# Antibody loops against a DUF2087 domain

The target is a DUF2087 domain-containing protein from a Bacillota bacterium: MMDLLRQELKDYMDSEDRLLVWPCGRRYRDLALEYIASKFETGRSYTLQEVNAIINRFHSFDQAAMLRSELFENGLLDCTSDGSEYWKVGP

The starting binder is an antibody Fv: VH: EVKLEESGGGLVQPGGSMKLSCVASGFTYNIYYVNWVRQSPEKGLEWVAEINNLPYRTGTHYAESVKGRFTISRDDSKSSVYLQMNNLRPEDTGIYYCTRTLQRYGTYWGQGTLVTVSA VL: DIVLTQSPASLAVSLGQRATISCRASESLSDIIKDDLNWFQQKPGQPPKLLIYSASNLASGVPARFSGSGSGTDFSLNIHPMEEDDIAMYFCQQDFKIPWTFGGGTKLEIK

Modelled complex:
């Protein structure tokens, strides 16, 4: 499953499995967010700092806050109203 | 051999309802986008609706001309995608194709099912 | 909505010669590294078949006489040499932005 995501995204990724650029097209954005979401564990709680650290490990364009917001807006991560705790939304 | 097979088309009066089915077989991957695309002499090829199967979510999207009237859904246990069409109009007449794609693995089309909406 | 304008609407080409079909988008289809334009072939009574994806990549099982080029807003499908099996309708399609849209089609015939 993740091999299919990586194959579809390969032109947007470096040799260290990081996204090089935020895609402009809707389908590649969908896949990029799924790829980043795959790096989070279901049933685990994360602080804001931990979320950013994971996101920063898998992209190289210094946009962790934007990507975190996209993950939330697309229903892939959720958080408490005060933003103190994040978790992965499961299938 | 990969296959997509549509069914459920036919003749219906304006205001009526119809449900189309698309059954997939022979696919070895489970991340995909399924689209309904219709074709008529007047409008050519026209995208209708999309449902995706992404690892952590499912999303649906509709053309403005069908939003609120059509509902796309899936039943993974039957390898099937459905298009429920309500309040049908003559403008909805055409051959309805289901397509299944993941960009690198290509795009597959079924043979199509004819929907005729006529008074 | 992104409008795709194909030209010509109809084209007749002698066997062995080059056929060129153009597709112009009303806005850029550039997705940084790729261009989100696809080409399809449709023979009578059959569904469309993918020929070219991402502007220039040949789909699996498609003969090398088909090629795609262009970027941004201007794209071309090229068939050389023209063969009898290539008589069909040809459509461009964008999957950059919802709603997905198609060109009006080009009918390709033998001269």
């Amino acid at each position: 499953m993740m091999d299919l995501l990586r194959q579809e995204l390969k032109d947007y990724m470096d040799s260290e499995d990081r996204l090089l650029v935020w895609p402009c097209g809707r389908r590649y954005r969908d896949l990029a967010l799924e790829y980043i979401a795959s790096k989070f564990e279901t049933g685990r709680s994360y602080t804001l700092q931990e979320v950013n650290a994971i996101i920063n490990r898998f992209h190289s364009f210094d946009q962790a806050a934007m990507l975190r917001s996209e993950l939330f807006e697309n229903g892939l991560l959720d958080c408490t109203s005060d933003g103190s705790e994040y978790w992965k939304v499961g299938p | 051999e990969v296959k997509l097979e549509e069914s459920g088309g036919g003749l219906v009066q304006p205001g009526g309802s119809m449900k189309l089915s698309c059954v997939a077989s022979g696919f070895t991957y489970n991340i995909y986008y399924v689209n309904w695309v219709r074709q008529s002499p007047e409008k050519g090829l026209e995208w209708v609706a999309e449902i995706n199967n992404l690892p952590y979510r499912t999303g649906t999207h509709y053309a403005e001309s069908v939003k609120g009237r059509f509902t796309i859904s899936r039943d993974d246990s039957k390898s099937s995608v459905y298009l429920q069409m309500n309040n049908l109009r003559p403008e909805d007449t055409g051959i309805y194709y289901c397509t299944r794609t993941l960009q690198r693995y290509g795009t597959y089309w079924g043979q199509g099912t004819l929907v005729t909406v006529s008074a | 909505d992104i409008v795709l304008t194909q030209s010509p609407a109809s084209l007749a080409v002698s066997l062995g010669q080059r056929a060129t079909i153009s597709c112009r988008a009303s806005e850029s289809l550039s997705d940084i590294i790729k261009d989100d334009l696809n080409w399809f072939q449709q023979k009578p009574g059959q569904p469309p078949k993918l020929l070219i994806y991402s502007a220039s990549n040949l789909a699996s099982g498609v003969p090398a006489r088909f090629s795609g080029s262009g970027s941004g807003t201007d794209f071309s499908l090229n068939i050389h040499p023209m063969e009898e099996d290539d008589i069909a309708m040809y459509f461009c399609q964008q999957d950059f932005k919802i709603p997905w849209t198609f060109g009006g089609g080009t009918k390709l015939e033998i001269k």

The site combines target helices bearing Leu4, Glu8, Tyr12, Arg27, Asp30 and Glu34 with a loop around Cys24. The heavy chain covers most of the helical surface, while the light chain meets the loop and the area near Tyr12. Numbering is sequential along each chain, without an antibody numbering scheme.

All structures here are computed, and every verdict on binding comes from a prediction, not a measurement. Each variant is compared with the template, meaning the best design so far, which changes only when a variant beats it.

## The heavy- and light-chain loops

What happens with heavy-chain N30S + E50T + R57N and light-chain D95A? Predicted binding is greatly reduced, and the model finds no reliable pose. In the template, heavy-chain Glu50 forms a salt bridge with target Arg27, and heavy-chain Arg57 with target Asp30 and Glu34; the other two positions only graze the target. Losing these charge pairs may be responsible, but no mutation is isolated.

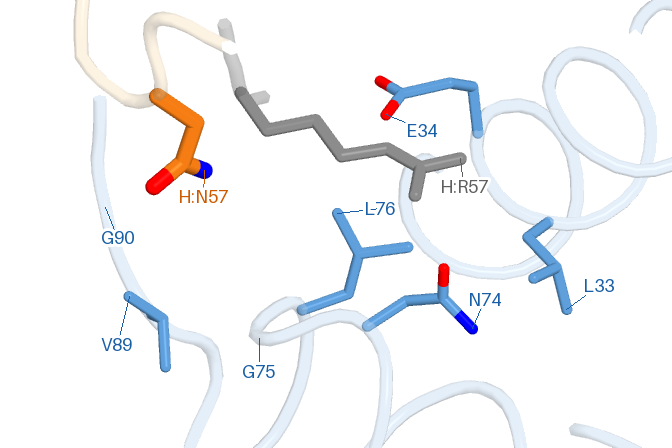
Heavy-chain R57N, overlaid on the template pose near target Glu34, Asn74 and Leu76, with the old side chain gray, the new one orange and target residues blue. Throughout, dashed lines are the polar contacts of just the one model drawn; the text goes by what most predictions agree on, which may be fewer bonds.

How does heavy-chain I31P + Y56R + R57I with light-chain I33M fare? It scores far below the template, without a dependable placement. Heavy-chain Ile31 originally rests on target Leu4 and Leu5, and light-chain Ile33 on target Asp11 and Tyr12. Heavy-chain Tyr56 and Arg57 both engage target Glu34, so several separate patches are altered at once.

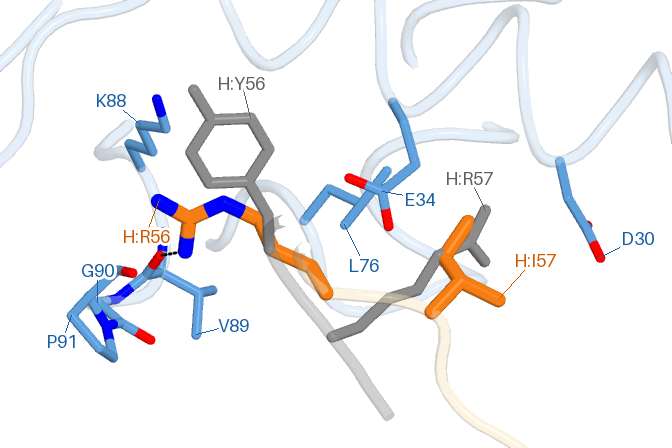
Heavy-chain Y56R + R57I near target Asp30, Glu34 and Lys88.

What about heavy-chain Y33V with light-chain D31R + I32Y + F96L? The combination is predicted to be highly deleterious, and its pose is uncertain. Valine cannot reproduce the hydrogen bond from heavy-chain Tyr33 to target Asp30. The three original light-chain residues all touch target Cys24, so charge reversal and reshaping around that loop could also contribute.

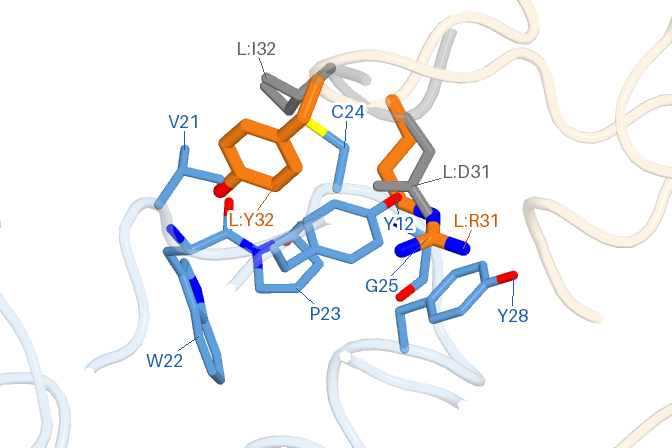
Light-chain D31R + I32Y, overlaid on the template pose near target Tyr12, Val21 and Cys24.

What follows from heavy-chain Y56K + R104A with light-chain D31I + I32L? These mutations are predicted to weaken binding sharply, leaving no trustworthy pose. They remove the heavy-chain Tyr56 ring from target Ala37 and Ser38 and shorten heavy-chain Arg104 beside target Gln7. They also replace the hydrogen-bonding light-chain Asp31 and reshape its neighbor, so the cause stays open.

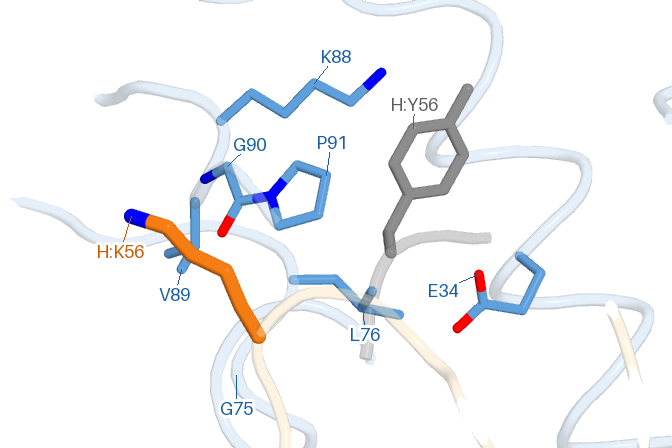
Heavy-chain Y56K, overlaid on the template pose near target Glu34, Leu76 and Lys88.

## The Glu34 helix and the Cys24 loop

How does the interface respond to heavy-chain I31L + L54W + T101V with light-chain W100M? Predicted binding falls steeply. Heavy-chain Leu31 and Val101 make no lasting contact, and light-chain Met100 only brushes target Arg27, where tryptophan packed. Heavy-chain Trp54 keeps target Glu34 but loses Asp30, while heavy-chain Pro55 and Tyr56 also lose contacts with that glutamate. The bulky ring may displace CDR-H2, though it is only one of four changes.

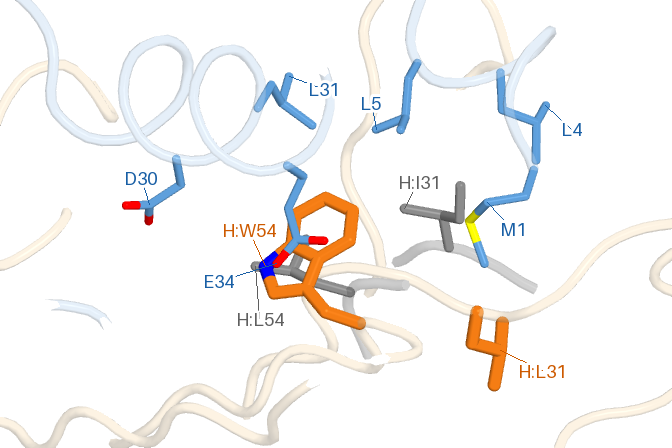
Heavy-chain L54W + I31L near target Leu4, Leu5, Asp30 and Glu34.

What does heavy-chain L54Y do alone? It is predicted to be very harmful, and the complex cannot be modelled with confidence. The original leucine lies against target Asp30 and Glu34, a helical turn apart. Together with the tryptophan variant, this suggests too little room for an aromatic ring.

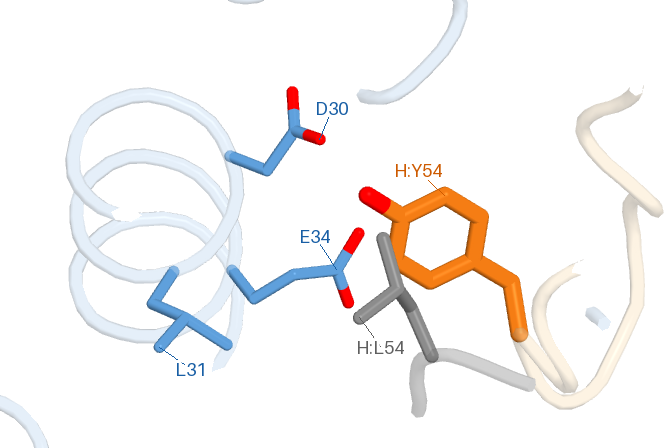
Heavy-chain L54Y, overlaid on the template pose near target Asp30, Leu31 and Glu34.

Where does heavy-chain R104T with light-chain D31S + I33V + F96Y land? It scores far below the template, with no secure pose. Originally, heavy-chain Arg104 meets target Gln7 and Glu8, light-chain Asp31 and Ile33 meet target Tyr12, and light-chain Phe96 covers target Cys24 and Gly25. Shorter side chains or the added hydroxyl on the ring could each disturb this fit.

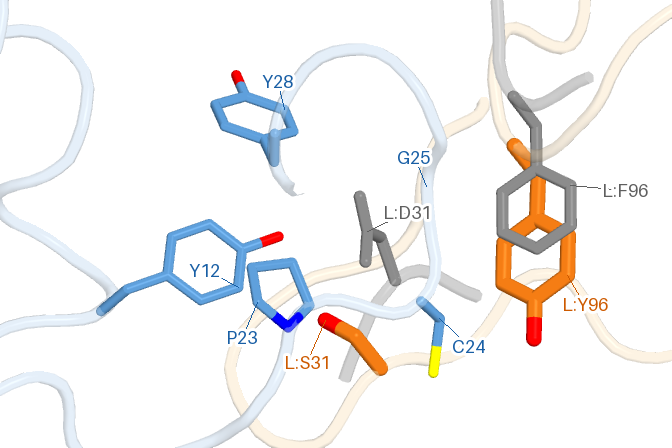
Light-chain D31S + F96Y near target Tyr12, Cys24 and Gly25.

And light-chain D31S by itself? Predicted binding is again greatly reduced, and the pose is unreliable. The aspartate hydrogen-bonds to target Tyr12 and to the backbone of target Cys24 and Gly25. Serine, shorter and uncharged, probably cannot span these partners. This mutation alone could account for the previous result, and the arginine and isoleucine tried here also lack the carboxylate.

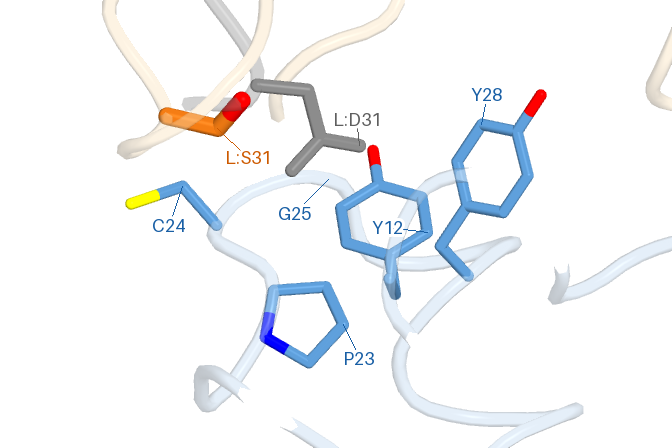
Light-chain D31S near target Tyr12, Cys24 and Gly25.

What is the effect of heavy-chain N30L, in CDR-H1? It is predicted to weaken binding. The asparagine only skims target Leu4, and leucine finds no stable partner. So small a change in contacts does not explain the loss.

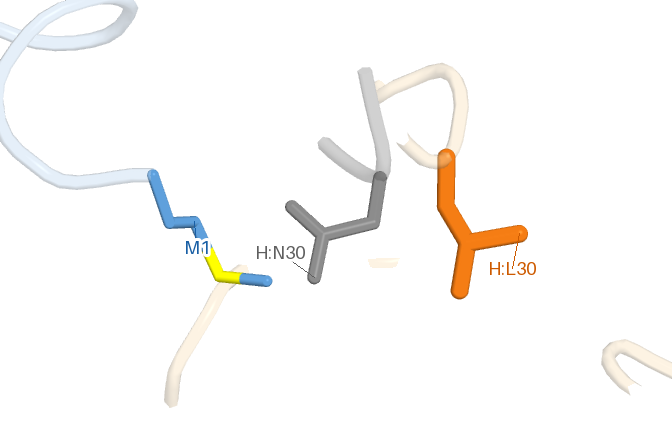
Heavy-chain N30L near target Met1.

## CDR-L3 and CDR-H2

How does light-chain I98L compare? Predicted binding is improved, and this variant becomes the template. Both isomers lie against target Arg26. Elsewhere, heavy-chain Ile31 gains target Leu31 and heavy-chain Gln103 gains a hydrogen bond to target Arg27, while light-chain Lys34 loses its salt bridge to target Asp11. Moving the side-chain branch may let the antibody settle differently, but the local contact offers no explanation.

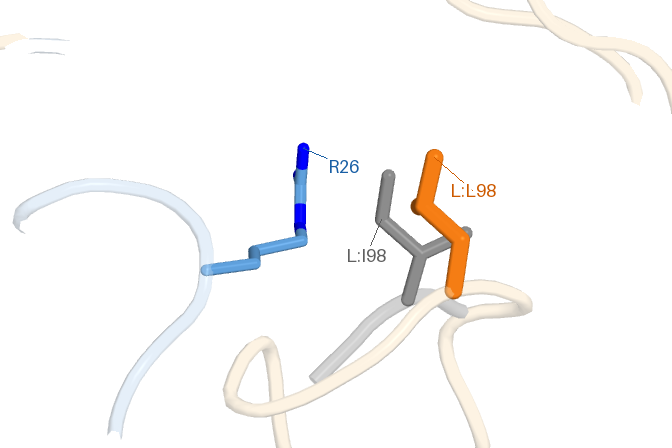
Light-chain I98L beside target Arg26.

What does heavy-chain Y56K do on this template? It is predicted to be strongly deleterious, with no credible pose. Tyrosine spreads over target Glu34, Ala37, Ser38 and Lys88, and its backbone hydrogen-bonds to that glutamate. Lysine, like the arginine tried earlier, replaces the aromatic face with a positive charge near target Lys88; either feature could hurt.

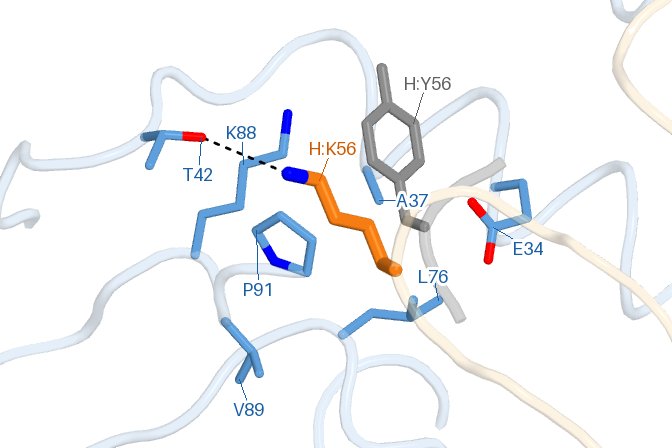
Heavy-chain Y56K near target Glu34, Ala37 and Lys88.

And heavy-chain R57N, next door? This variant scores far below the template. Asparagine still hydrogen-bonds to target Glu34 and Asn74, but arginine's salt bridges and its contact with target Leu76 are gone. Heavy-chain Pro55 and Tyr56 lose some packing too. This acidic patch appears to need a long, positive side chain, which the earlier isoleucine also fails to supply.

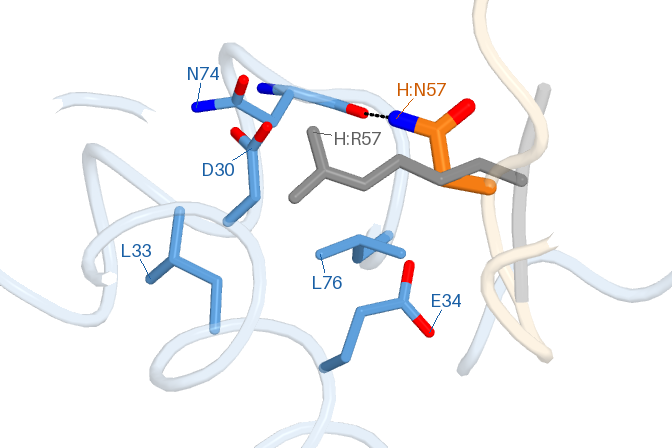
Heavy-chain R57N near target Asp30, Glu34, Asn74 and Leu76.

What happens with light-chain W100D? It is predicted to strengthen binding and joins I98L in the template. By now the tryptophan only grazes target Arg26, whereas aspartate forms salt bridges with both Arg26 and Arg27. Heavy-chain Glu50 also regains its bridge to target Arg27, although heavy-chain Gln103 loses its hydrogen bond there. Matching the two arginines with negative charge, which the earlier methionine cannot do, is the likely benefit.

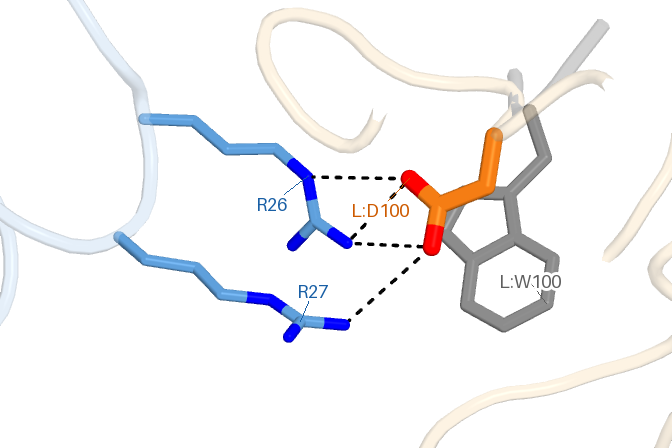
Light-chain W100D beside target Arg26 and Arg27.

## CDR-H1 and the loops across the site

How does heavy-chain Y33R fare? Predicted binding drops sharply, and the pose shifts. Tyrosine lies against target Arg27 and Asp30 and hydrogen-bonds to the latter. Arginine makes a salt bridge with that aspartate but comes close to target Arg26, and heavy-chain Glu50 loses its bridge to target Arg27. Repulsion and lost ring packing plausibly outweigh the new charge pair.

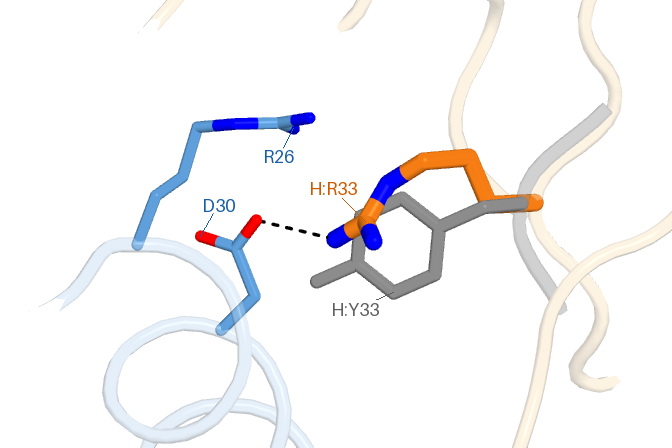
Heavy-chain Y33R near target Arg26 and Asp30, with the old binder overlaid on the new pose.

What about heavy-chain P55F, in CDR-H2? It is predicted to be harmful. Proline touches target Met1, Leu5 and Glu34; phenylalanine keeps Met1 and adds a backbone hydrogen bond to Glu34, but loses the other packing. Contacts also disappear in CDR-H3 and CDR-L1, suggesting that the compact, rigid proline helps seat the whole antibody.

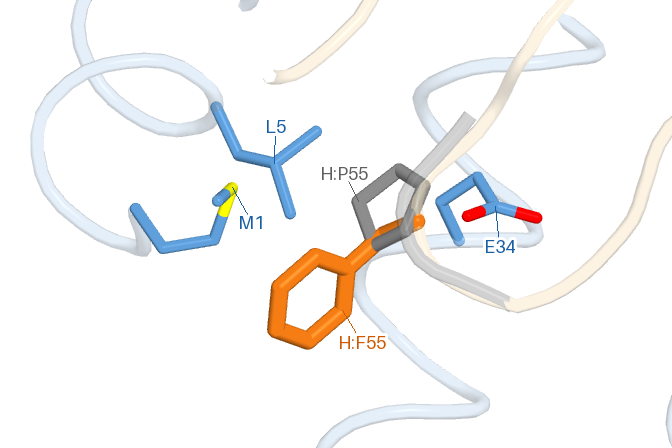
Heavy-chain P55F near target Met1, Leu5 and Glu34.

What comes of heavy-chain Q103L + R104S with light-chain D36L + K97A? The set is predicted to be beneficial, and all four mutations enter the template. Heavy-chain Leu103 gives up glutamine's backbone hydrogen bond to target Glu8 but extends its packing from target Tyr28 to Arg27 and Leu31. Heavy-chain Ser104 keeps its own backbone bond to target Glu8 and adds a side-chain bond.

Light-chain Leu36 settles against target Tyr28, which aspartate hardly reached, while light-chain Lys34 loses its hydrogen bond there. Light-chain position 97 remains marginal beside target Arg26. Nonpolar cover around target Tyr28 may drive the gain, but no single mutation can be credited.

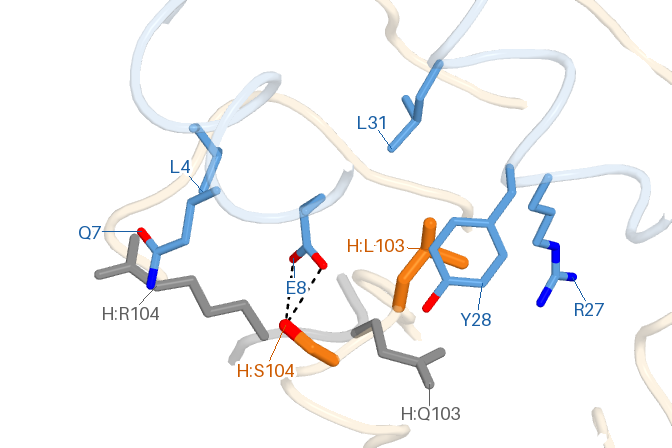
Heavy-chain Q103L + R104S near target Glu8, Arg27, Tyr28 and Leu31.

What does heavy-chain Y33A show? Predicted binding is reduced. Alanine scarcely reaches target Arg27 and loses both the packing and the hydrogen bond with target Asp30. Since it adds no charge, the tyrosine itself appears to contribute, consistent with the valine and arginine variants.

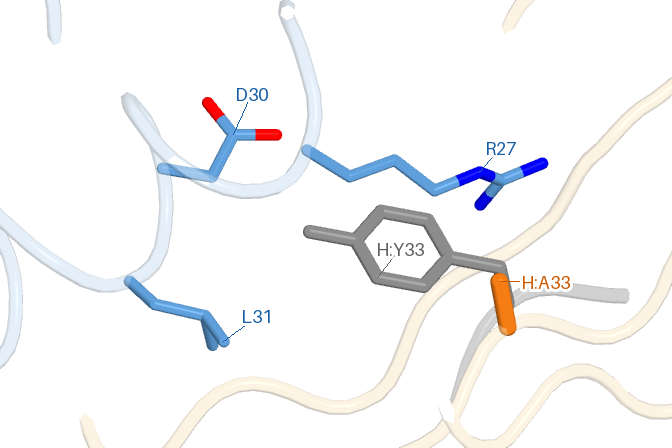
Heavy-chain Y33A near target Arg27, Asp30 and Leu31.

What is the effect of light-chain I32G? It is predicted to be roughly neutral, so the template keeps isoleucine. Glycine gives up target Val21, and light-chain Asp31 loses a hydrogen bond to the target Cys24 backbone, while light-chain Lys34 regains packing against target Asp11. These changes may offset each other, or the valine contact may count for little.

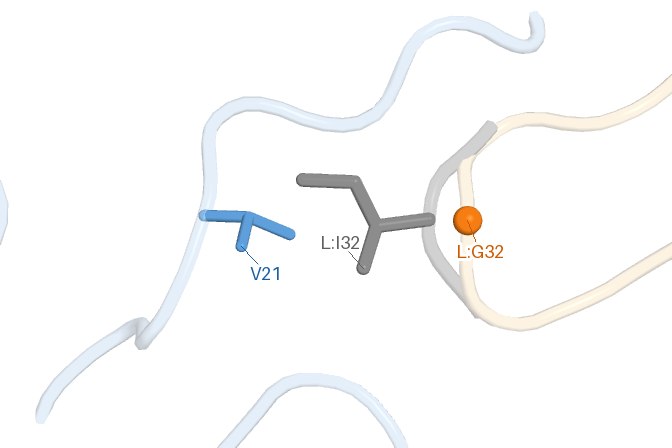
Light-chain I32G near target Val21.

## The interface as a whole

The best design carries heavy-chain Q103L + R104S and light-chain D36L + K97A + I98L + W100D. Its predicted binding is far better than the starting antibody's, and its interface is modelled with confidence.

Its sequence is: VH: EVKLEESGGGLVQPGGSMKLSCVASGFTYNIYYVNWVRQSPEKGLEWVAEINNLPYRTGTHYAESVKGRFTISRDDSKSSVYLQMNNLRPEDTGIYYCTRTLLSYGTYWGQGTLVTVSA VL: DIVLTQSPASLAVSLGQRATISCRASESLSDIIKDLLNWFQQKPGQPPKLLIYSASNLASGVPARFSGSGSGTDFSLNIHPMEEDDIAMYFCQQDFALPDTFGGGTKLEIK

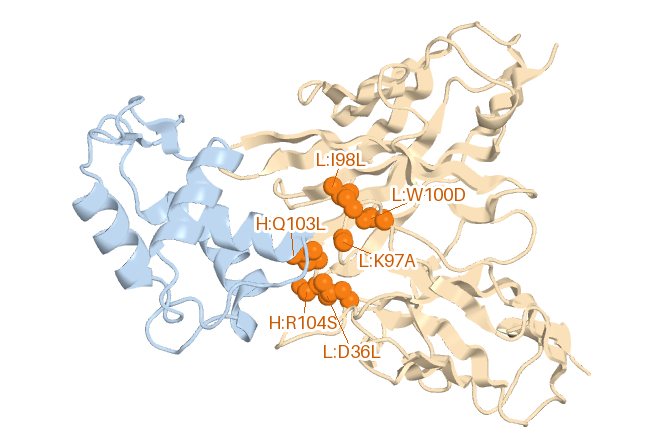
The final complex, with the target pale blue, the binder pale orange and side chains that differ from the start as orange spheres.

Along the target's Asp30–Glu34 helix, the predictions favor heavy-chain Tyr33 for its ring and hydroxyl, compact Leu54 and Pro55, aromatic Tyr56 and long, positive Arg57. At the target's Cys24 loop, they favor the hydrogen-bonding carboxylate of light-chain Asp31, while the neighboring Ile32 side chain seems dispensable.

Target Arg26 and Arg27 are best met by acids, notably light-chain Asp100 alongside heavy-chain Glu50, with leucine preferred to isoleucine at light-chain 98. Leucines at heavy-chain 103 and light-chain 36 around target Tyr28, and serine at heavy-chain 104 beside target Glu8, are favored as part of a group.

The predictions argue against aromatic bulk at heavy-chain 54 or 55, positive charge at heavy-chain 33 or 56, and leucine at heavy-chain 30. They also discourage shortening heavy-chain Tyr33, heavy-chain Arg57 or light-chain Asp31, even where a smaller polar residue could still make hydrogen bonds.